Fitting an antibody to maltokinase, one step at a time

The starting design is an antibody Fv whose heavy chain (HC) and light chain (LC) sit against a largely helical patch of maltokinase. All structures and outcomes here are computed predictions, untested by experiment.

Target: MPQPAVRDVAGMLRSFDYAGRSVDPRQPDWAVRCRAAYCSGYGEAAGRDPRTEPVLLRAYETDKAVYEVLYEARHRPEWLPVPMAAVRRLATADPAA

Starting design: VH: QVQLQQSRAELARPGASVKMSCKASGYTFTSYSMQWVKQRPGQALEWIGYINPRSGNSKNNQKFKDKATLTADKSSSTAYMQLSSLTSDDSAVYYCARPGPDDSYWGQGTTLTVSS VL: DIVLTQSPAILSVTPGDSVSLSCRASQSIFKPLHWYQQRSHESPRLLITYASDRASGIPSRFSGNGSGTDFTLNINSVETEDFGMYFCQQDRSFPETFGGGTKLEIK

Structure prediction before any mutation:
Amino acid sequence: MPQPAVRDVAGMLRSFDYAGRSVDPRQPDWAVRCRAAYCSGYGEAAGRDPRTEPVLLRAYETDKAVYEVLYEARHRPEWLPVPMAAVRRLATADPAA
Amino acid sequence: QVQLQQSRAELARPGASVKMSCKASGYTFTSYSMQWVKQRPGQALEWIGYINPRSGNSKNNQKFKDKATLTADKSSSTAYMQLSSLTSDDSAVYYCARPGPDDSYWGQGTTLTVSS
Amino acid sequence: DIVLTQSPAILSVTPGDSVSLSCRASQSIFKPLHWYQQRSHESPRLLITYASDRASGIPSRFSGNGSGTDFTLNINSVETEDFGMYFCQQDRSFPETFGGGTKLEIK
Repeated sequence: MPQPAVRDVAGMLRSFDYAGRSVDPRQPDWAVRCRAAYCSGYGEAAGRDPRTEPVLLRAYETDKAVYEVLYEARHRPEWLPVPMAAVRRLATADPAA
Repeated sequence: QVQLQQSRAELARPGASVKMSCKASGYTFTSYSMQWVKQRPGQALEWIGYINPRSGNSKNNQKFKDKATLTADKSSSTAYMQLSSLTSDDSAVYYCARPGPDDSYWGQGTTLTVSS
Repeated sequence: DIVLTQSPAILSVTPGDSVSLSCRASQSIFKPLHWYQQRSHESPRLLITYASDRASGIPSRFSGNGSGTDFTLNINSVETEDFGMYFCQQDRSFPETFGGGTKLEIK
């Protein structure tokens, strides 16, 4: 099933938000560019850009981001802003893109 | 290097209480919760609960609500678990663990034996 | 509480074999299913988080998949250091729970 690949991509997209916290000065475009570049590179290597299934990709990323909010609130509260920002971003998706 | 050093094996009588420790090093103690896990011989792991060392707040599995009390001392980077009203069912190895999304660090375990 | 049922209870193999270990949840947990290894006389070691994400330093012969209720840990080409106990764990629902374990032993 092609769905495991989209799930794995969604997980990697979450990693870029976390890595972006380490970028100094803060660069909000860094994670945006990394996510886009990763999907494009994946598409070239695997034959299909995961963004061609945008509803499914967004669902997987959102579920993981919500889990991260609960996890960080419990175990690493200093990291909570990272998944919170992701949930806000995913909740305000641009349908016209 | 992250290290969790747990206190020595305990031998206790039924009805007593014990307090075991988990000394943390190699990371910022107040930035992570500390979890506690029970393992009876030949049985699955049981999650006891966690404590946030910064706030002192803890949250336990309901099964351990009246059994285990979790505390932490920020100045010594040490987490504690007190087990009360001991019975033979409390005989187990107890682990402390510091969670993380990419890795998890566990102490070596403290063996508790409760006998008549 | 979510019950995690692992099967088989014991899996006897020869080094070099590839194996799959099953963990089934009593109700859907979507993805927060994690796998631990515990060698004899050692503390648990995290292998896989969130069904499929390999923990730091874990060899690529370990992989995980699944979602909802059915999860699998795969070990491609078992090595001698891989023998021991394997536990799944969920932290989607409070309280966190562990499976009963699968013992991987040499045939």

Numbering runs sequentially along each chain, and residues without an HC or LC label belong to the target. The HC gathers around R74, H75, R76 and E78, while the LC lies across D63, K64 and Y67 and reaches R7. Each step is made on, and compared with, the best design so far, called the baseline.

Problem: Gain, loss or no change from HC G100D, LC Y50K and LC R92T together?

Solution: A predicted loss. HC D100 keeps the backbone hydrogen bond to Y71, but LC K50 touches only Y67, where tyrosine also covered K64. LC T92 trades a salt bridge with D63 for a backbone hydrogen bond to R74. A lysine near K64 may be unwelcome, though no edit can be blamed alone.

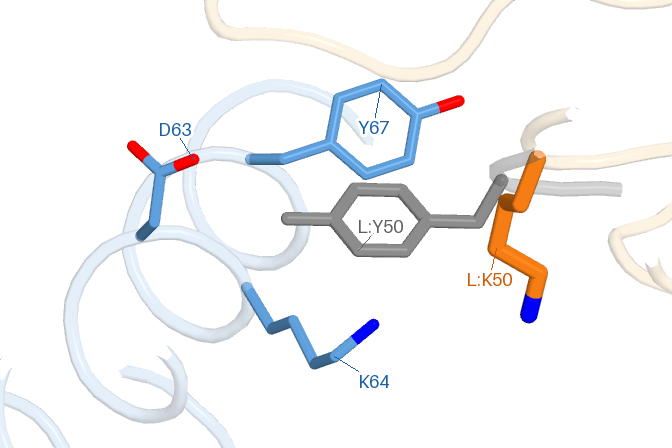
LC Y50K near D63, K64 and Y67, with the old side chain gray, the new one orange and target residues blue. The close-ups each come from a single predicted structure, whose polar contacts are dashed; the text follows the consensus of the predictions, so the two can differ.

Problem: True or false: HC S33R strengthens predicted binding?

Solution: False; it gets far weaker. Serine rests against H75 and hydrogen-bonds to it through both backbone and side chain. With arginine the binder cannot be placed reliably, which suggests too little room for so long a residue.

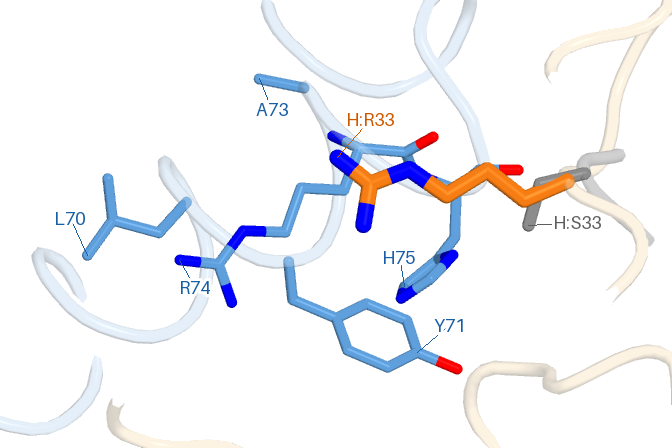
HC S33R laid onto the baseline's pose, beside Y71, R74 and H75.

Problem: How should HC P101G bind relative to the baseline?

Solution: Binding is expected to be impaired. Proline leans on R76, whereas glycine makes a backbone hydrogen bond to Y71. Lost packing and a floppier loop probably outweigh that bond.

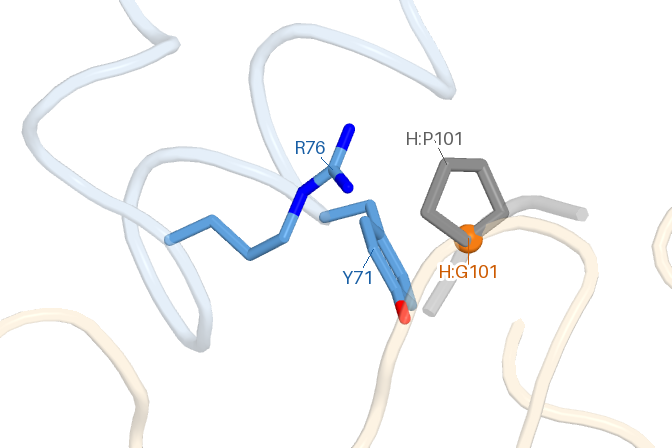
HC P101G with Y71 and R76.

Problem: Does HC S31P favour binding or disfavour it?

Solution: The prediction disfavours it. Proline meets W79 but has no hydroxyl to keep serine's hydrogen bond to E78. Other contacts shift too, and losing the salt bridge from LC R92 to D63 may add to the cost.

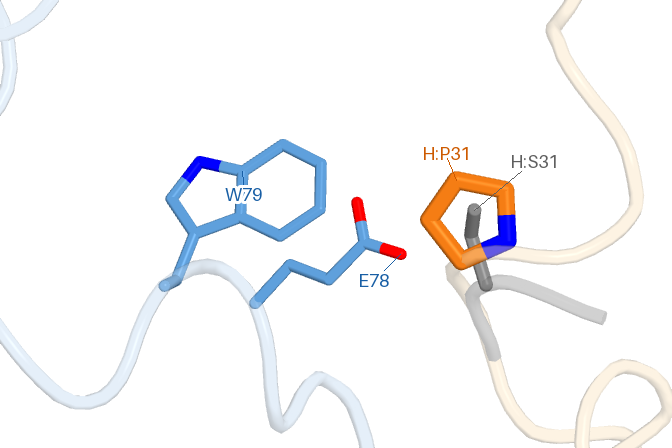
HC S31P beside E78 and W79.

Problem: If we swap in HC Y50T, does the binder hold on any differently?

Solution: Yes, its modelled hold is far weaker. The tyrosine ring lies against R74 and H75, and with threonine the pose becomes uncertain. The short side chain presumably cannot reach them.

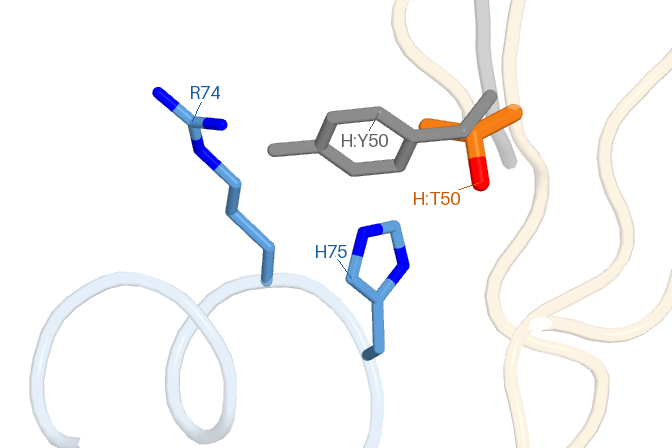
HC Y50T with R74 and H75.

Problem: Gain, loss or no change from LC D53E?

Solution: A predicted gain, and the edit joins the baseline. Both acids form a salt bridge with K64, so the contacts alone do not explain it. Glutamate's extra carbon may let the charges meet more comfortably.

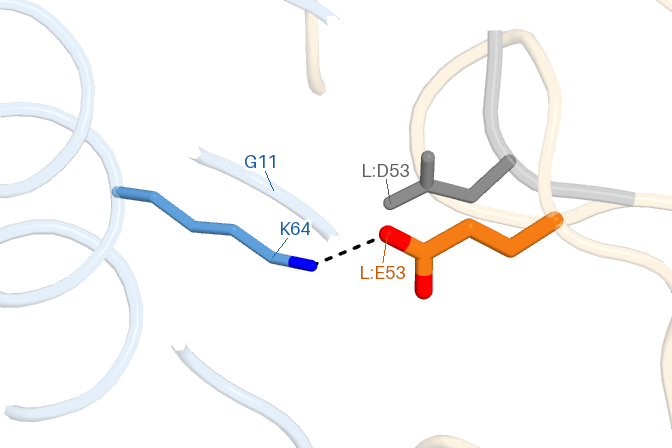
LC D53E near G11 and K64.

Problem: True or false: HC P101L strengthens predicted binding?

Solution: True, and the edit is carried forward. In this baseline proline touches Y71 and R76; leucine keeps Y71 and exchanges R76 for Y18. Two aromatic rings plausibly make good partners for a larger nonpolar side chain.

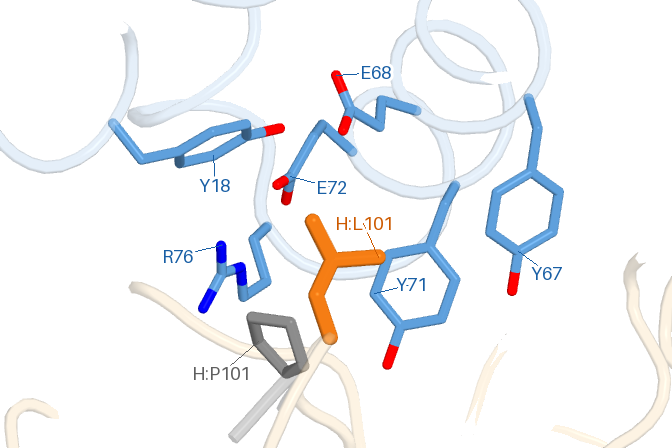
HC P101L among Y18, Y71 and R76.

Problem: What is the expected outcome of HC Y50E relative to the baseline?

Solution: Likely impaired. Glutamate stays against R74 and forms a salt bridge with it, as LC E96 now does, but tyrosine's contact with H75 is gone. Charge pairing seems an incomplete substitute for the ring.

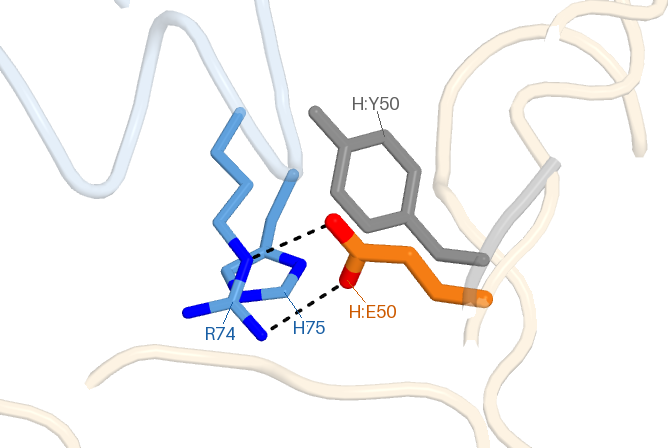
HC Y50E beside R74 and H75.

Problem: Does LC D91F favour binding or disfavour it?

Solution: The prediction strongly disfavours it. Aspartate hydrogen-bonds to Y67. Phenylalanine touches Y67, L70, Y71, R74 and H75 but cannot make that bond, and LC H34 loses its own bond to Y67. The many new contacts may reflect crowding of a polar spot.

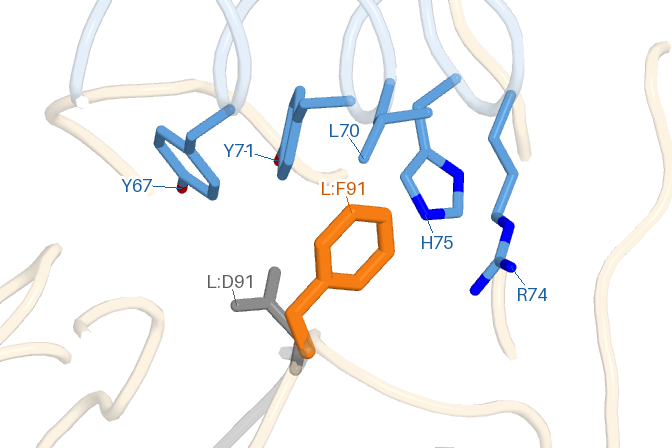
LC D91F among Y67, L70, Y71, R74 and H75.

Problem: With LC P32F swapped in, does the binder hold on any differently?

Solution: Yes, its predicted hold weakens. Phenylalanine keeps proline's contact with Y67 and adds L70, while the hydrogen bond from LC Y50 moves from the side chain of D63 to its backbone. Compact, rigid proline may position the neighbouring residues better.

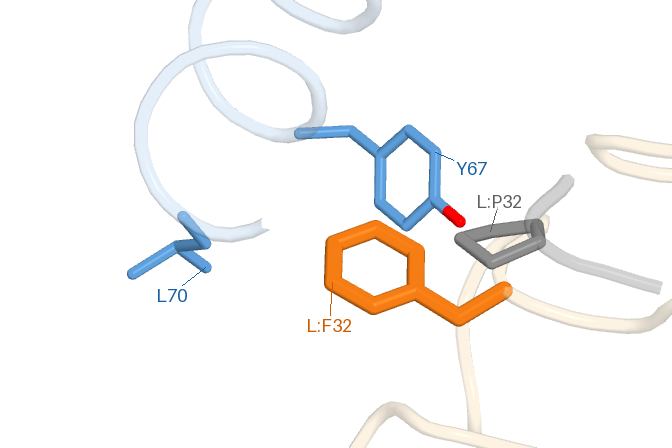
LC P32F with Y67 and L70.

Problem: Gain, loss or no change from HC S33Q?

Solution: A large predicted loss. Serine's close fit with H75 gives way to a complex with no dependable pose, as with arginine. Since glutamine is neutral, size is a likelier shared cause than charge.

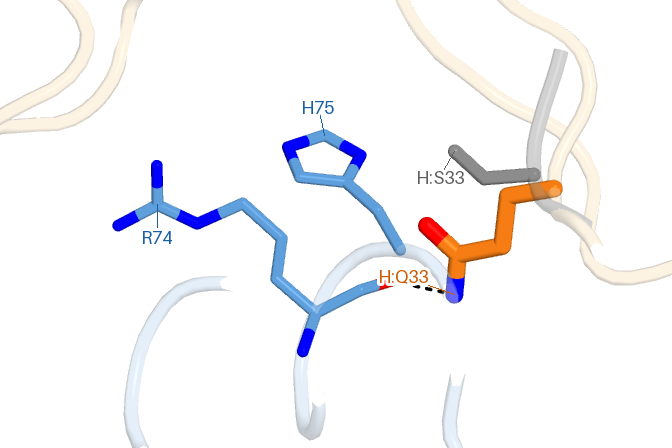
HC S33Q near R74 and H75.

Problem: True or false: combining HC R54Y, HC L101P and LC E53D strengthens predicted binding?

Solution: False; it gets much weaker. HC Y54 loses arginine's salt bridge with E78 and finds no lasting partner. HC P101 leaves Y18 and Y71 for R76, while LC D53 still pairs with K64. Because two earlier gains are undone, the cost of HC R54Y itself is unclear.

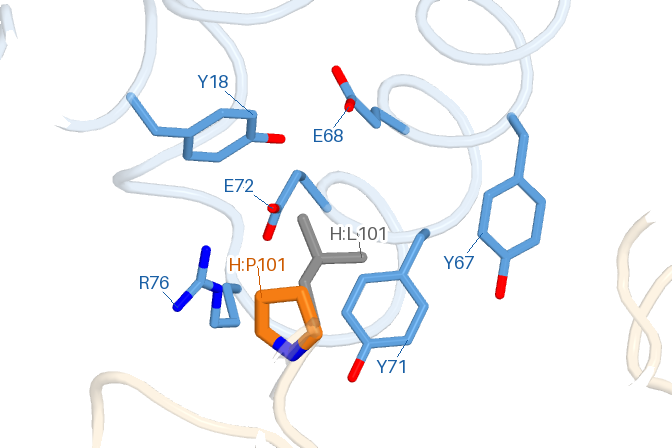
HC L101P among Y18, Y71 and R76.

Problem: How is LC D91N expected to compare with the baseline?

Solution: Likely comparable, so the baseline keeps aspartate. Asparagine preserves the hydrogen bond to Y67, although LC H34 loses its own. Set beside the phenylalanine result, this suggests that small size and hydrogen bonding matter here more than charge.

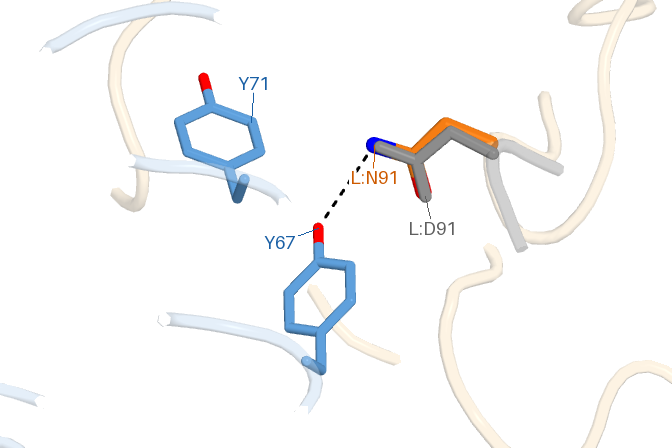
LC D91N with Y67 and Y71.

Problem: Do HC S58T, LC K31R and LC Y50W together favour binding or disfavour it?

Solution: They favour it in the prediction, and all three enter the baseline. LC R31 remains near the like-charged R7 but adds a salt bridge with D8. LC W50 gives up tyrosine's hydrogen bonds to D63 and the K64 backbone, spreading its larger ring over D63 as well as K64 and Y67. HC position 58 has no consistent target contact before or after. The LC edits look the likelier contributors, but neither is isolated.

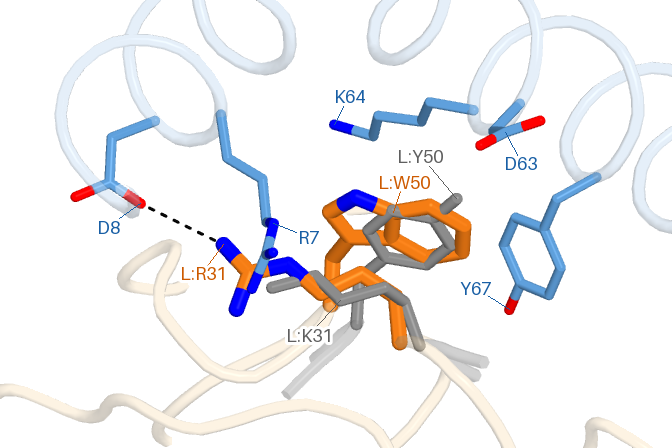
LC Y50W and LC K31R with R7, D8, D63, K64 and Y67.

Problem: If we swap in HC S31F, HC Y32H and HC N52A, does the hold change?

Solution: Yes, the modelled hold loosens. HC F31 touches E78 without serine's hydrogen bond, and HC A52 drops asparagine's bond to the R74 backbone. HC H32 still rests on R76. The two missing bonds are a plausible cause, though the edits cannot be separated.

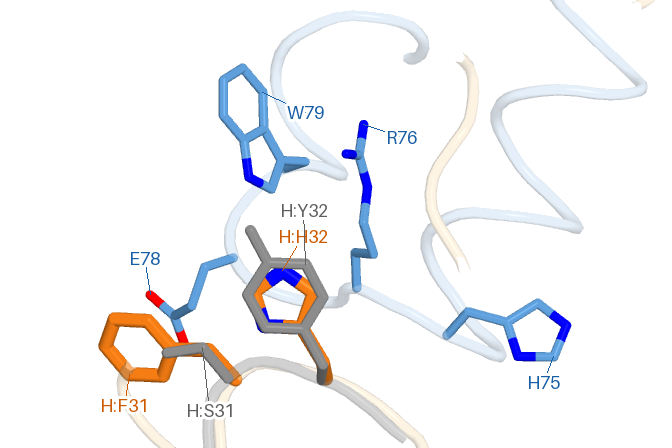
HC S31F and HC Y32H near H75, R76, E78 and W79.

Problem: Gain, loss or no change from LC W50D?

Solution: A predicted loss. Aspartate forms a salt bridge with K64, and LC R92 pairs with D63, but tryptophan's cover over D63, K64 and Y67 disappears. Broad packing appears to be worth more here than the added charge pairs.

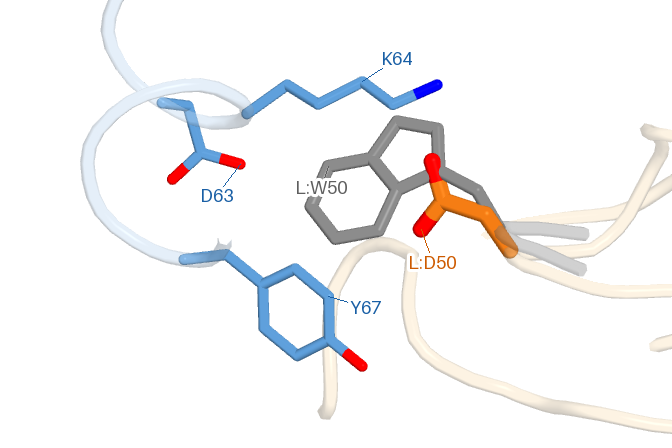
LC W50D beside D63, K64 and Y67.

Problem: True or false: LC R31E, LC E53N and LC F94N together strengthen predicted binding?

Solution: False; it falls sharply. LC E31 pairs with R7 in place of arginine's bridge to D8. Meanwhile LC N53 only grazes K64, losing the salt bridge and the contact with G11, and LC N94 lets go of R74. These combined losses may swamp any benefit from matching the charge of R7.

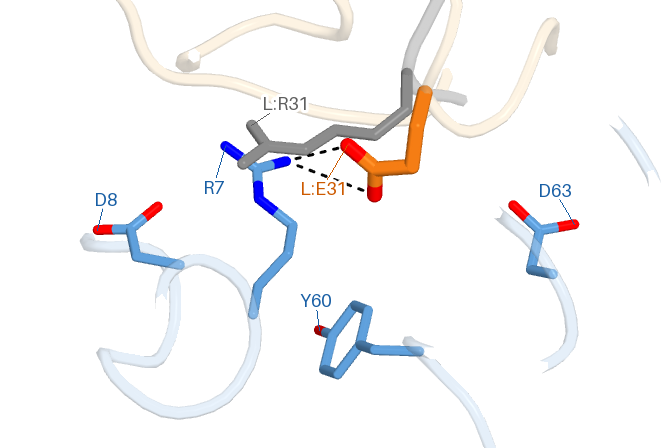
LC R31E with R7, D8, Y60 and D63.

The best design overall carries HC S58T, HC P101L, LC K31R, LC Y50W and LC D53E. It is predicted to bind far better than the start, with a confidently modelled interface.

Final design: VH: QVQLQQSRAELARPGASVKMSCKASGYTFTSYSMQWVKQRPGQALEWIGYINPRSGNTKNNQKFKDKATLTADKSSSTAYMQLSSLTSDDSAVYYCARPGLDDSYWGQGTTLTVSS VL: DIVLTQSPAILSVTPGDSVSLSCRASQSIFRPLHWYQQRSHESPRLLITWASERASGIPSRFSGNGSGTDFTLNINSVETEDFGMYFCQQDRSFPETFGGGTKLEIK

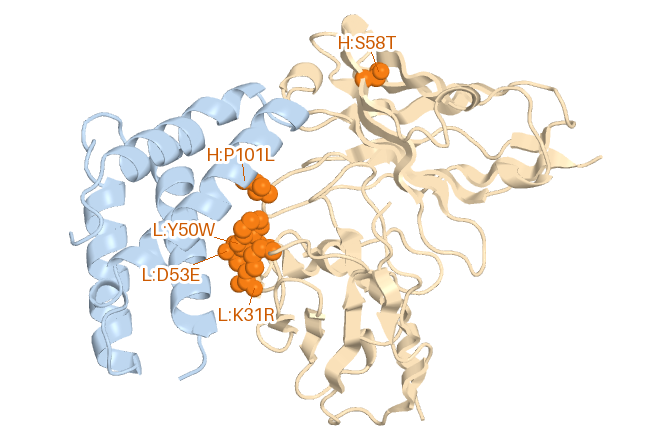
The whole final complex, with the target pale blue, the binder pale orange and side chains that differ from the start as orange spheres.

Around R74 and H75, the predictions favour a small serine at HC 33 and an aromatic ring at HC 50, flanked by the polar contacts of HC S31 and, less certainly, HC N52 and HC R54. They prefer nonpolar leucine at HC 101 against Y18 and Y71. Around Y67 they favour compact proline at LC 32, a small hydrogen-bonding residue at LC 91 and a broad aromatic at LC 50. Glutamate at LC 53 suits K64, and arginine at LC 31 may help by reaching D8. They discourage long side chains at HC 33, bulky rings at LC 32 or LC 91, glycine at HC 101, and trading the ring at position 50 of either chain for a salt bridge.